Sequence changes in a three-helix minibinder against a DUF3127 domain-containing protein

The target was a DUF3127 domain-containing protein from Bacteroidota, and the binder was a minibinder of 84 residues.

Target sequence: MEINGTLVSLLETNSGVGANGPWKKKTFVIETKDKFPKKVAITAWNEQADLADKLSSGSELKISFNLESREFNGKWYTDVKAWKIETFSGSAVSNENNDIPDFIPDETDPLPF

Starting binder sequence: SSLEEDENRFYILMINANGGKDVPEAIIPALLEILIREAGDADAALEIFRRFARENYGIELSPQEAAQFRDVLRRILDKARAQQ

Folding the sequences together gives this model.
Amino acid sequence: MEINGTLVSLLETNSGVGANGPWKKKTFVIETKDKFPKKVAITAWNEQADLADKLSSGSELKISFNLESREFNGKWYTDVKAWKIETFSGSAVSNENNDIPDFIPDETDPLPF
Amino acid sequence: SSLEEDENRFYILMINANGGKDVPEAIIPALLEILIREAGDADAALEIFRRFARENYGIELSPQEAAQFRDVLRRILDKARAQQ
């Protein structure tokens, strides 16, 4: 599943070391770009959390995610877990070419007399 | 995050005890509310939590983990009772 949005905020990063090794978690909030924008909190773990740390406010993002729910005391809690984060703020094509050249033919009329 | 400092520490300890695997952050306030309501002290809260962790996550707390949870639960219970 994929969702597109603009980064609104980065929330607190948590980390620790469990019996199975170190872990890192970061939650961030995006806002969708449709007619009625919605805010979505997205959770990133480990390598994805490291990528999320590098995000800039206002970045345009595409998030590939899974949904997972757990039940507790009669209520269901759903988490949006990122497995891929793509940014578009890097602008493109710097190598292909930024300089659209002035090779467009210039049609100036010359002179007078 | 939305968690207070002691609640966030409890959450971190849960993830540590769960082998670094996810535990929904949103259940922490609800779980602690139950522990505060039902436990008379930190030892009782720890035993209720120990059963919950085993039944829902298959977690068996080591003695060190149990001590860490007891300490944070004690602080949480003390704050809850002092908030008259």

Every structure and every statement about binding below came from computational prediction, and nothing was measured in the laboratory.

1. The first variant joined two mutations, P24G + L31F. All told, the P24G + L31F variant was predicted to bind the target more strongly than the starting design, and it became the running best. Binder residue 24 lies in the loop between helices 1 and 2, where P24 had packed against target R70; G24 kept only light contact with target R70 and D79. Residue 31, on helix 2, changed from a leucine with slight contact to a phenylalanine packed against target F72. The backbones of binder D22 and E25 gained hydrogen bonds to target R70 and D79 respectively, while binder N16 lost its packing against target V17. The larger aromatic ring probably suited target F72, but the two mutations were not separated here.

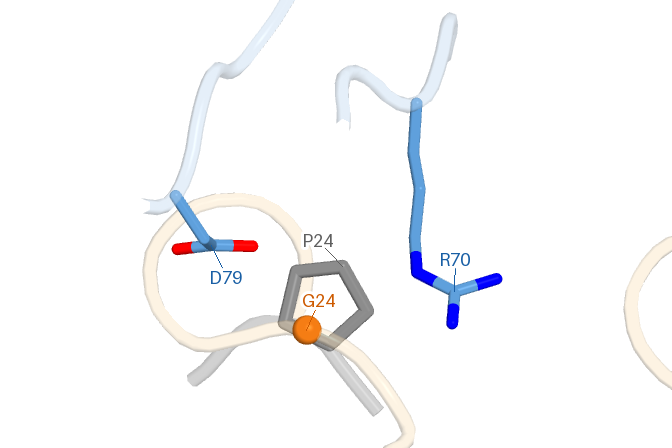
Close-up of P24G, with the old side chain in gray, the new one in orange, and target residues R70 and D79 in blue. Throughout, dashed lines are the polar contacts of just the one model drawn; the text counts only contacts that most of the models share.

2. The second variant carried N16S, on helix 1. Think of N16S as a predicted downgrade to binding, of plain size; the running best was unchanged. The side chain of N16 had made two hydrogen bonds, one to the backbone of target V17 and one to target W23. S16 made neither and only grazed those two residues. Serine is shorter than asparagine and lacks its amide group, which may be why both bonds were lost.

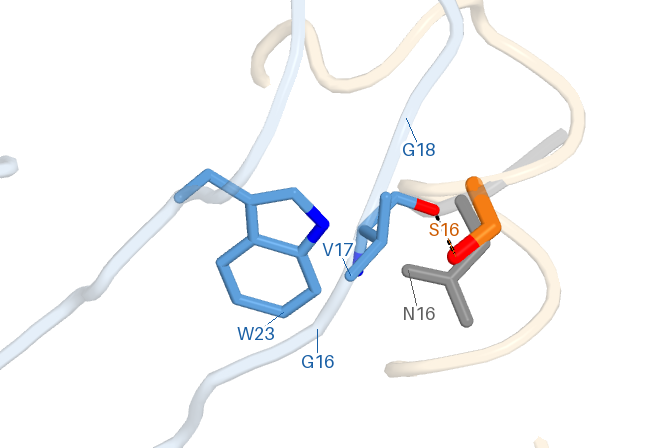
Close-up of N16S, with target residues G16, V17, G18 and W23.

3. The third variant carried I27E, on helix 2. The mutation I27E seemed not to matter for binding, as far as the prediction could tell, and the running best stood. I27 had packed against target R70 and F72. E27 formed a salt bridge with target R70 and packed against target F72 and Y77. In the same model, the backbone hydrogen bonds from binder D22 to target R70 and from binder E25 to target D79 disappeared, and binder D22 no longer sat close to the like charge of target E68. The new pairing of opposite charges may have offset the lost hydrogen bonds.

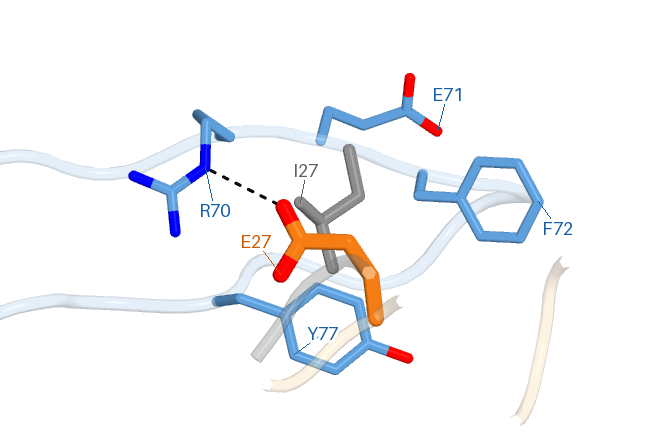
Close-up of I27E, with target residues R70, E71, F72 and Y77.

4. The fourth variant combined I15Y on helix 1 with E25P in the loop before helix 2. All told, the I15Y + E25P variant was predicted to bind the target more weakly, and it was not carried forward. Y15 still packed against target W23 and W45, as I15 had. E25 had made a salt bridge with target K25 and a backbone hydrogen bond to target D79; P25 made neither, though it packed against target T43 and D79. Binder Y11 exchanged a hydrogen bond to target K25 for packing against target N14, and binder D22 lost its packing against target K81. Losing the charge pairing and the backbone hydrogen bond together may have contributed, but the share of each mutation is unknown.

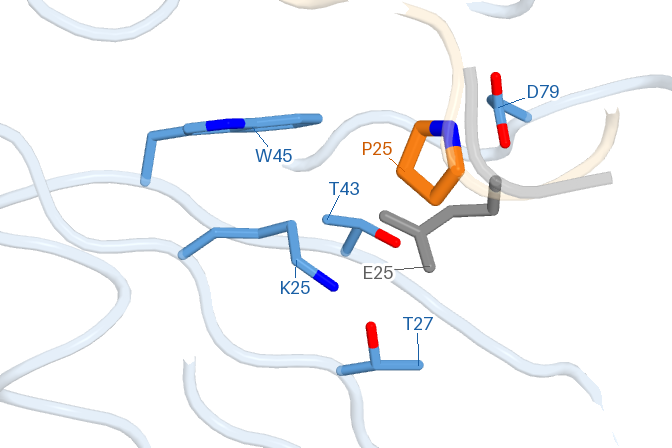
Close-up of E25P, with target residues K25, T27, T43, W45 and D79.

5. The fifth variant returned to position 16 with N16D. Think of N16D as a downgrade to binding in the predictions; the running best was kept. D16 retained the hydrogen bond to target W23 and packed against that residue, but the bond from the side chain to the backbone of target V17 was gone. Aspartate is close to asparagine in size but carries a negative charge in place of the neutral amide. The likely inference is that one of the two hydrogen bonds was not enough.

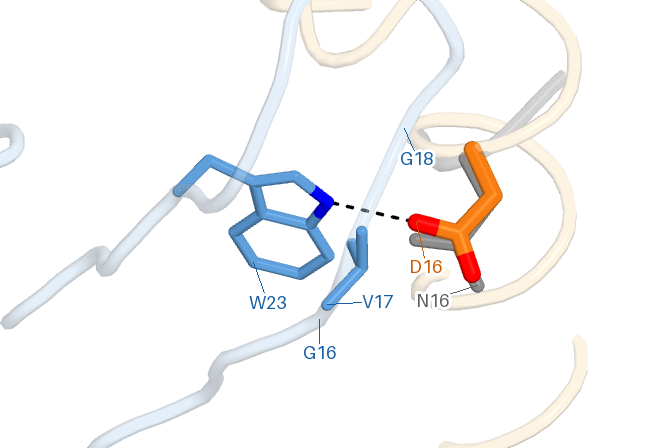
Close-up of N16D, with target residues G16, V17, G18 and W23.

6. The sixth variant placed a proline within helix 2, as I27P. The mutation I27P seemed to hurt predicted binding, and by a large margin, so the running best remained. I27 had packed against target R70 and F72. For P27 the model gave no placement reliable enough to read contacts from. Proline generally fits poorly inside a helix, and a disturbed helix 2 is a reasonable, though unproven, explanation.

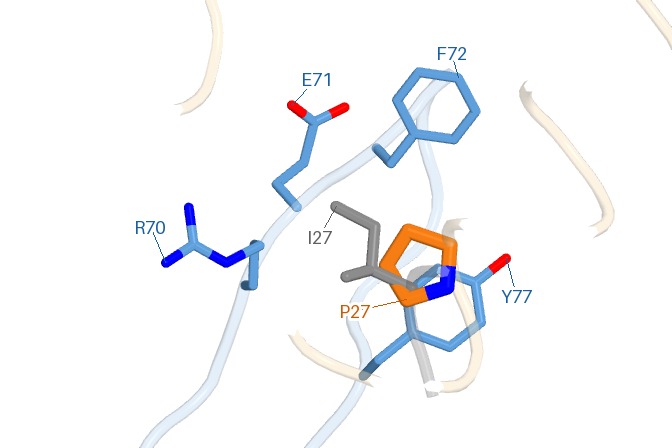
Close-up of I27P, with target residues R70, E71, F72 and Y77.

7. The seventh variant joined two loop mutations, V23I + E25T. All told, the V23I + E25T variant was expected to bind the target more weakly, and it was set aside. I23 kept the backbone hydrogen bond to target R70 that V23 had made. T25 kept the backbone hydrogen bond to target D79 and packed against target K25, but, being uncharged, it could not keep the salt bridge with target K25. Further away, binder I12 lost its packing against target N14, and binder N16 lost its hydrogen bond to the backbone of target V17. That last loss may have mattered, but the contacts do not show which mutation was responsible.

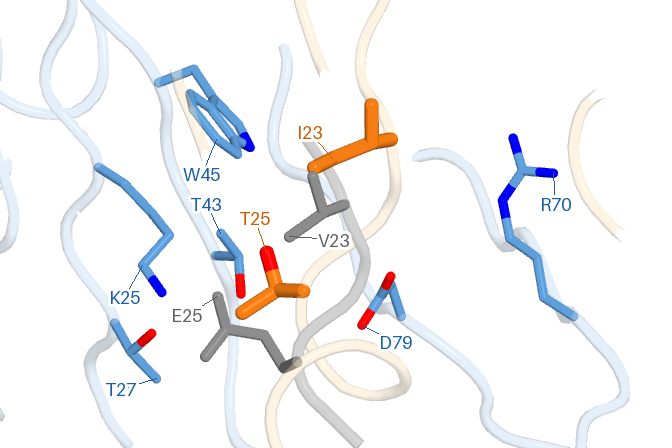
Close-up of E25T and V23I, with target residues K25, T27, T43, W45, R70 and D79.

8. The eighth variant paired I12L on helix 1 with A30L on helix 2. Think of I12L + A30L as a downgrade to binding, again as predicted; the running best did not change. I12 had packed against target N14 and W23, whereas L12 kept only the contact with target N14. L30 packed against target F72 and Y77, just as A30 had. Two hydrogen bonds also vanished: binder N8 to target N14, and binder N16 to the backbone of target V17. Leucine is as greasy as isoleucine but differently branched, so shape may explain the lost contact with target W23; the effect of A30L was not isolated.

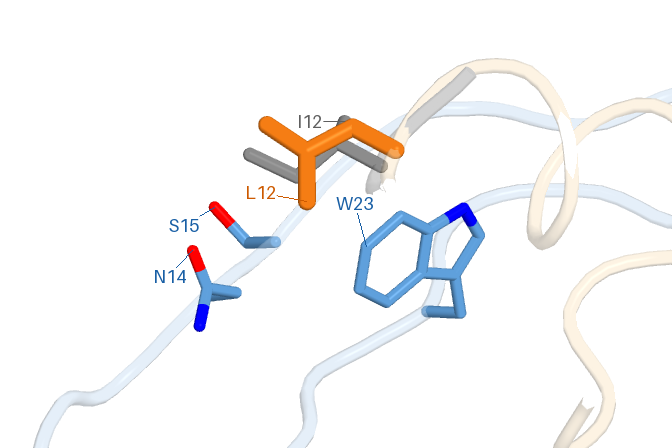
Close-up of I12L, with target residues N14, S15 and W23.

9. The ninth variant tested position 12 alone, with I12T. The mutation I12T seemed not to matter for binding in the predictions, and the running best was retained. T12 replaced packing against target N14 with a hydrogen bond to it, and still packed against target W23. Binder Y11 also came to pack against target N14. The polar contact probably made up for the smaller greasy surface of threonine.

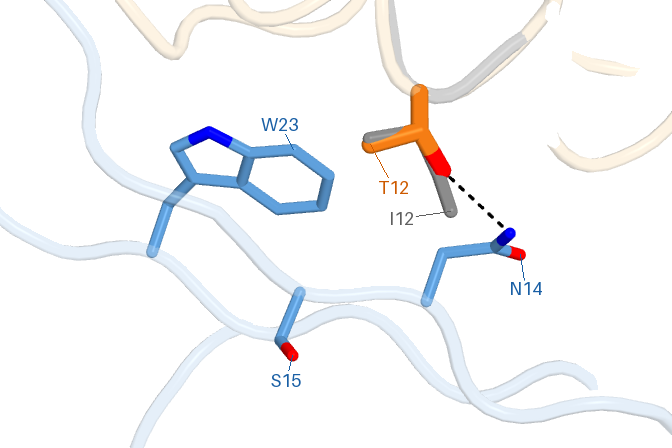
Close-up of I12T, with the old binder laid onto the new pose and target residues N14, S15 and W23.

10. The tenth variant carried N16Y. All told, the N16Y variant was modelled as binding the target more weakly, and the running best stayed in place. Y16 packed against target G16, V17, G18 and W23 and kept the hydrogen bond to the backbone of target V17, but it lost the one to target W23. Elsewhere, binder Y11 lost its hydrogen bond to target K25, and the backbone bond from binder D22 to target R70 gave way to one from binder N56. The bulky ring gained surface, yet this probably did not repay the lost hydrogen bonds.

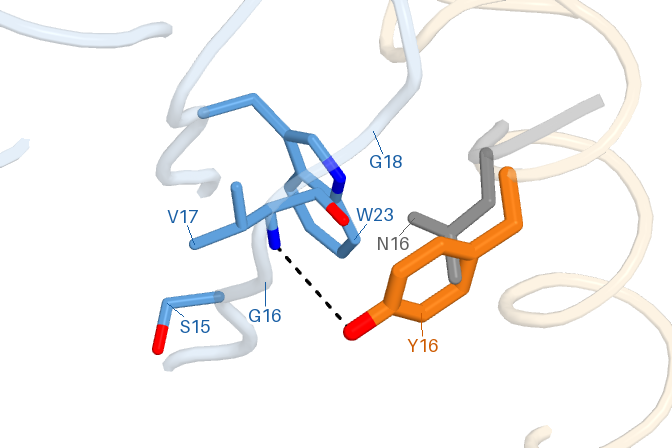
Close-up of N16Y, with target residues S15, G16, V17, G18 and W23.

11. The eleventh variant combined I15R on helix 1 with Y57F on helix 3. Think of I15R + Y57F as a steep downgrade to binding, by prediction; it was not carried forward. I15 had packed against target W23 and W45, and Y57 against target R70. Neither new side chain was placed with enough confidence to describe its contacts. Y57F removes only a hydroxyl group, whereas I15R puts a long, charged chain where a greasy one had faced two tryptophans. I15R is therefore the likelier cause, although the pair was never split.

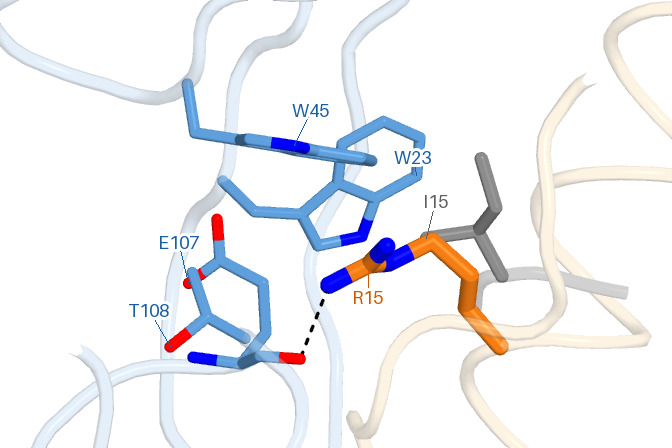
Close-up of I15R, with target residues W23, W45, E107 and T108.

12. The twelfth variant joined E25T with F31W. The pair E25T + F31W seemed not to matter for predicted binding, and the running best was unchanged. T25 lost the salt bridge with target K25 and the packing against target D79, but kept its backbone hydrogen bond to target D79. W31 packed against target F72, as F31 had. One large aromatic side chain probably stood in for the other, and losing the salt bridge carried no visible net cost in this pairing.

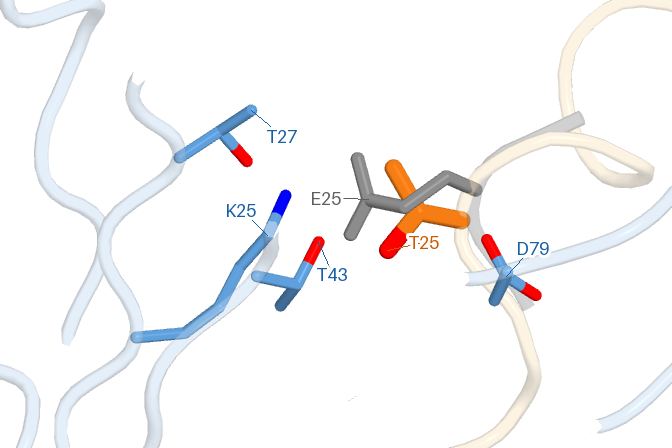
Close-up of E25T, with target residues K25, T27, T43 and D79.

13. The thirteenth variant carried F31S on its own. All told, the F31S variant was predicted to bind the target more weakly, so F31 was kept. S31 still touched target F72, but serine is small and polar and offers far less greasy surface than phenylalanine, which probably weakened the contact. Binder N16 also lost its hydrogen bond to the backbone of target V17.

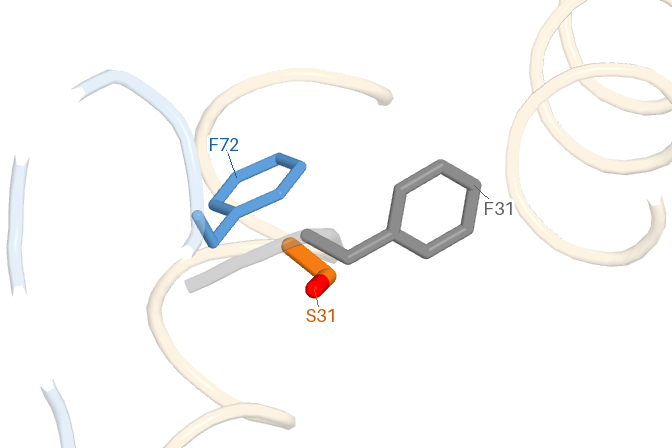
Close-up of F31S, with target residue F72.

14. The fourteenth variant carried I27V. Think of I27V as an upgrade to binding, on the model's evidence; it became the running best. V27 kept the packing of I27 against target R70 and F72 and added target Y77. Valine is slightly smaller but equally greasy, and it may simply have fitted better among these side chains.

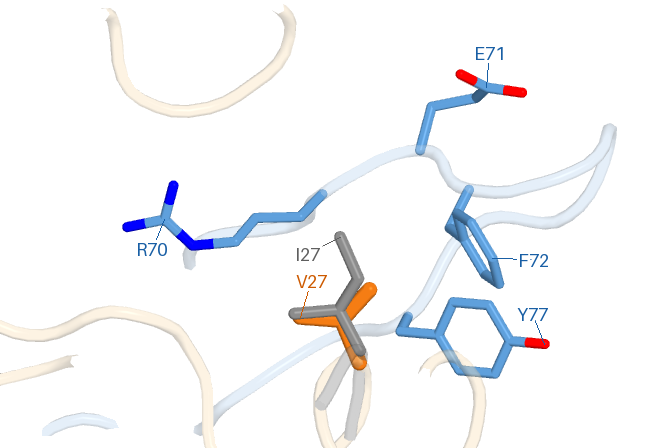
Close-up of I27V, with target residues R70, E71, F72 and Y77.

15. The fifteenth variant carried I15V. The mutation I15V seemed to help binding, according to the prediction, and it replaced the running best. V15 packed against target W23 and W45, exactly the residues I15 had touched. Binder Y11 gained packing against target N14, while binder E4 came close to the like charge of target E12, which should not help. The contacts do not clearly explain the gain.

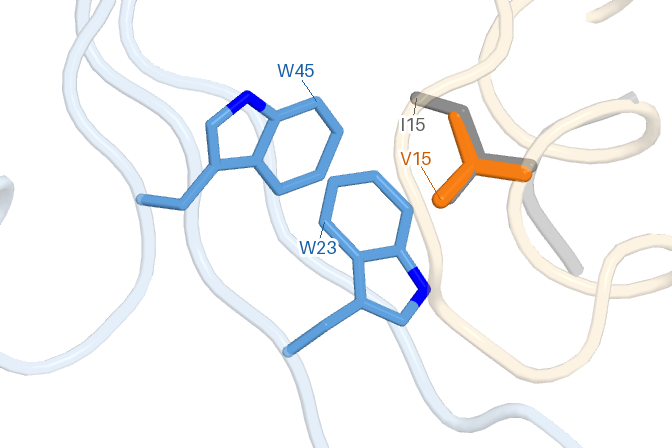
Close-up of I15V, with target residues W23 and W45.

16. The sixteenth variant combined V27E with Y57E. All told, the V27E + Y57E variant was computed to bind the target more weakly, and the running best was kept. E27 touched the same target residues as V27, namely R70, F72 and Y77, but formed no salt bridge. E57 did form one with target R70, which Y57 had only packed against. Binder Y11 regained a hydrogen bond to target K25, while the backbone of binder V23 lost its own to target R70. The contacts do not settle the cause, though a charge in place of greasy V27 may have been costly.

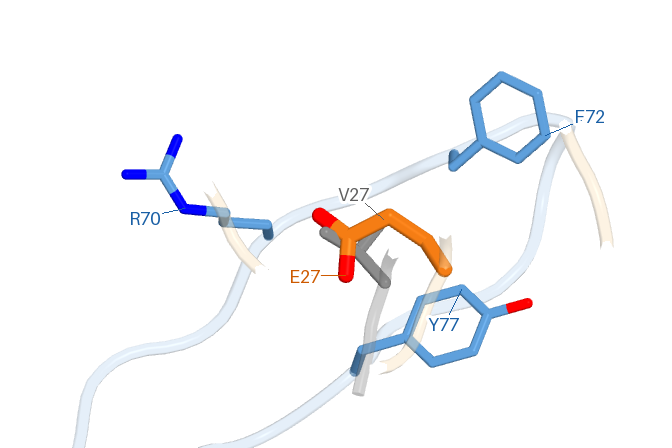
Close-up of V27E, with target residues R70, F72 and Y77.

The overall best was therefore the fifteenth variant, which carried P24G, L31F, I27V and I15V. It was predicted to bind far more strongly than the starting design.

Final binder sequence: SSLEEDENRFYILMVNANGGKDVGEAVIPAFLEILIREAGDADAALEIFRRFARENYGIELSPQEAAQFRDVLRRILDKARAQQ

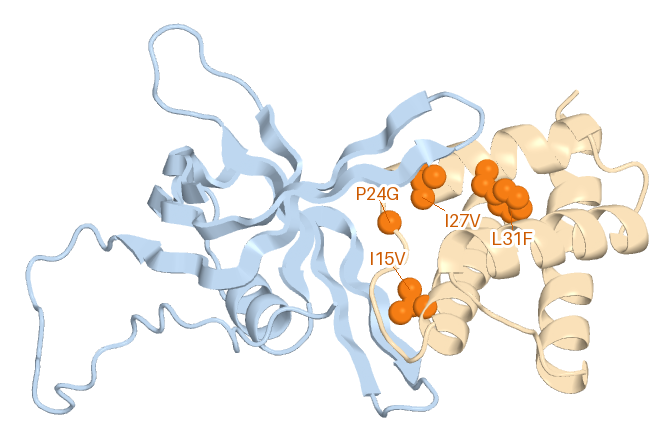
The whole final complex, with the target in pale blue, the binder in pale orange, and the side chains that differ from the start as orange spheres.

Taken together, the predictions favor a binder that meets this target with greasy side chains of fitted size, framed by a few exact polar contacts. Position 15 faces target W23 and W45 and wants a compact, greasy residue: valine ranked above isoleucine, and arginine, though tested only beside Y57F, is best avoided. Position 27 faces target R70, F72 and Y77 and favors valine; glutamate merely matched isoleucine, and proline should be kept out of this helix. Position 31 needs a large aromatic residue against target F72, since phenylalanine outranked serine and tryptophan appeared to serve as well. Position 16 should remain asparagine, whose side chain bonds to both target W23 and the backbone of target V17; serine, aspartate and tyrosine each lost at least one of those bonds and ranked lower. Position 12 is more tolerant, accepting isoleucine or threonine next to target N14 and W23, while leucine remains doubtful because it was tried only with A30L. In the loop, glycine at 24 is favored only as part of a pair with L31F. Glutamate at 25 can pair with target K25, but the evidence that it is needed is mixed, and proline there is a doubtful choice.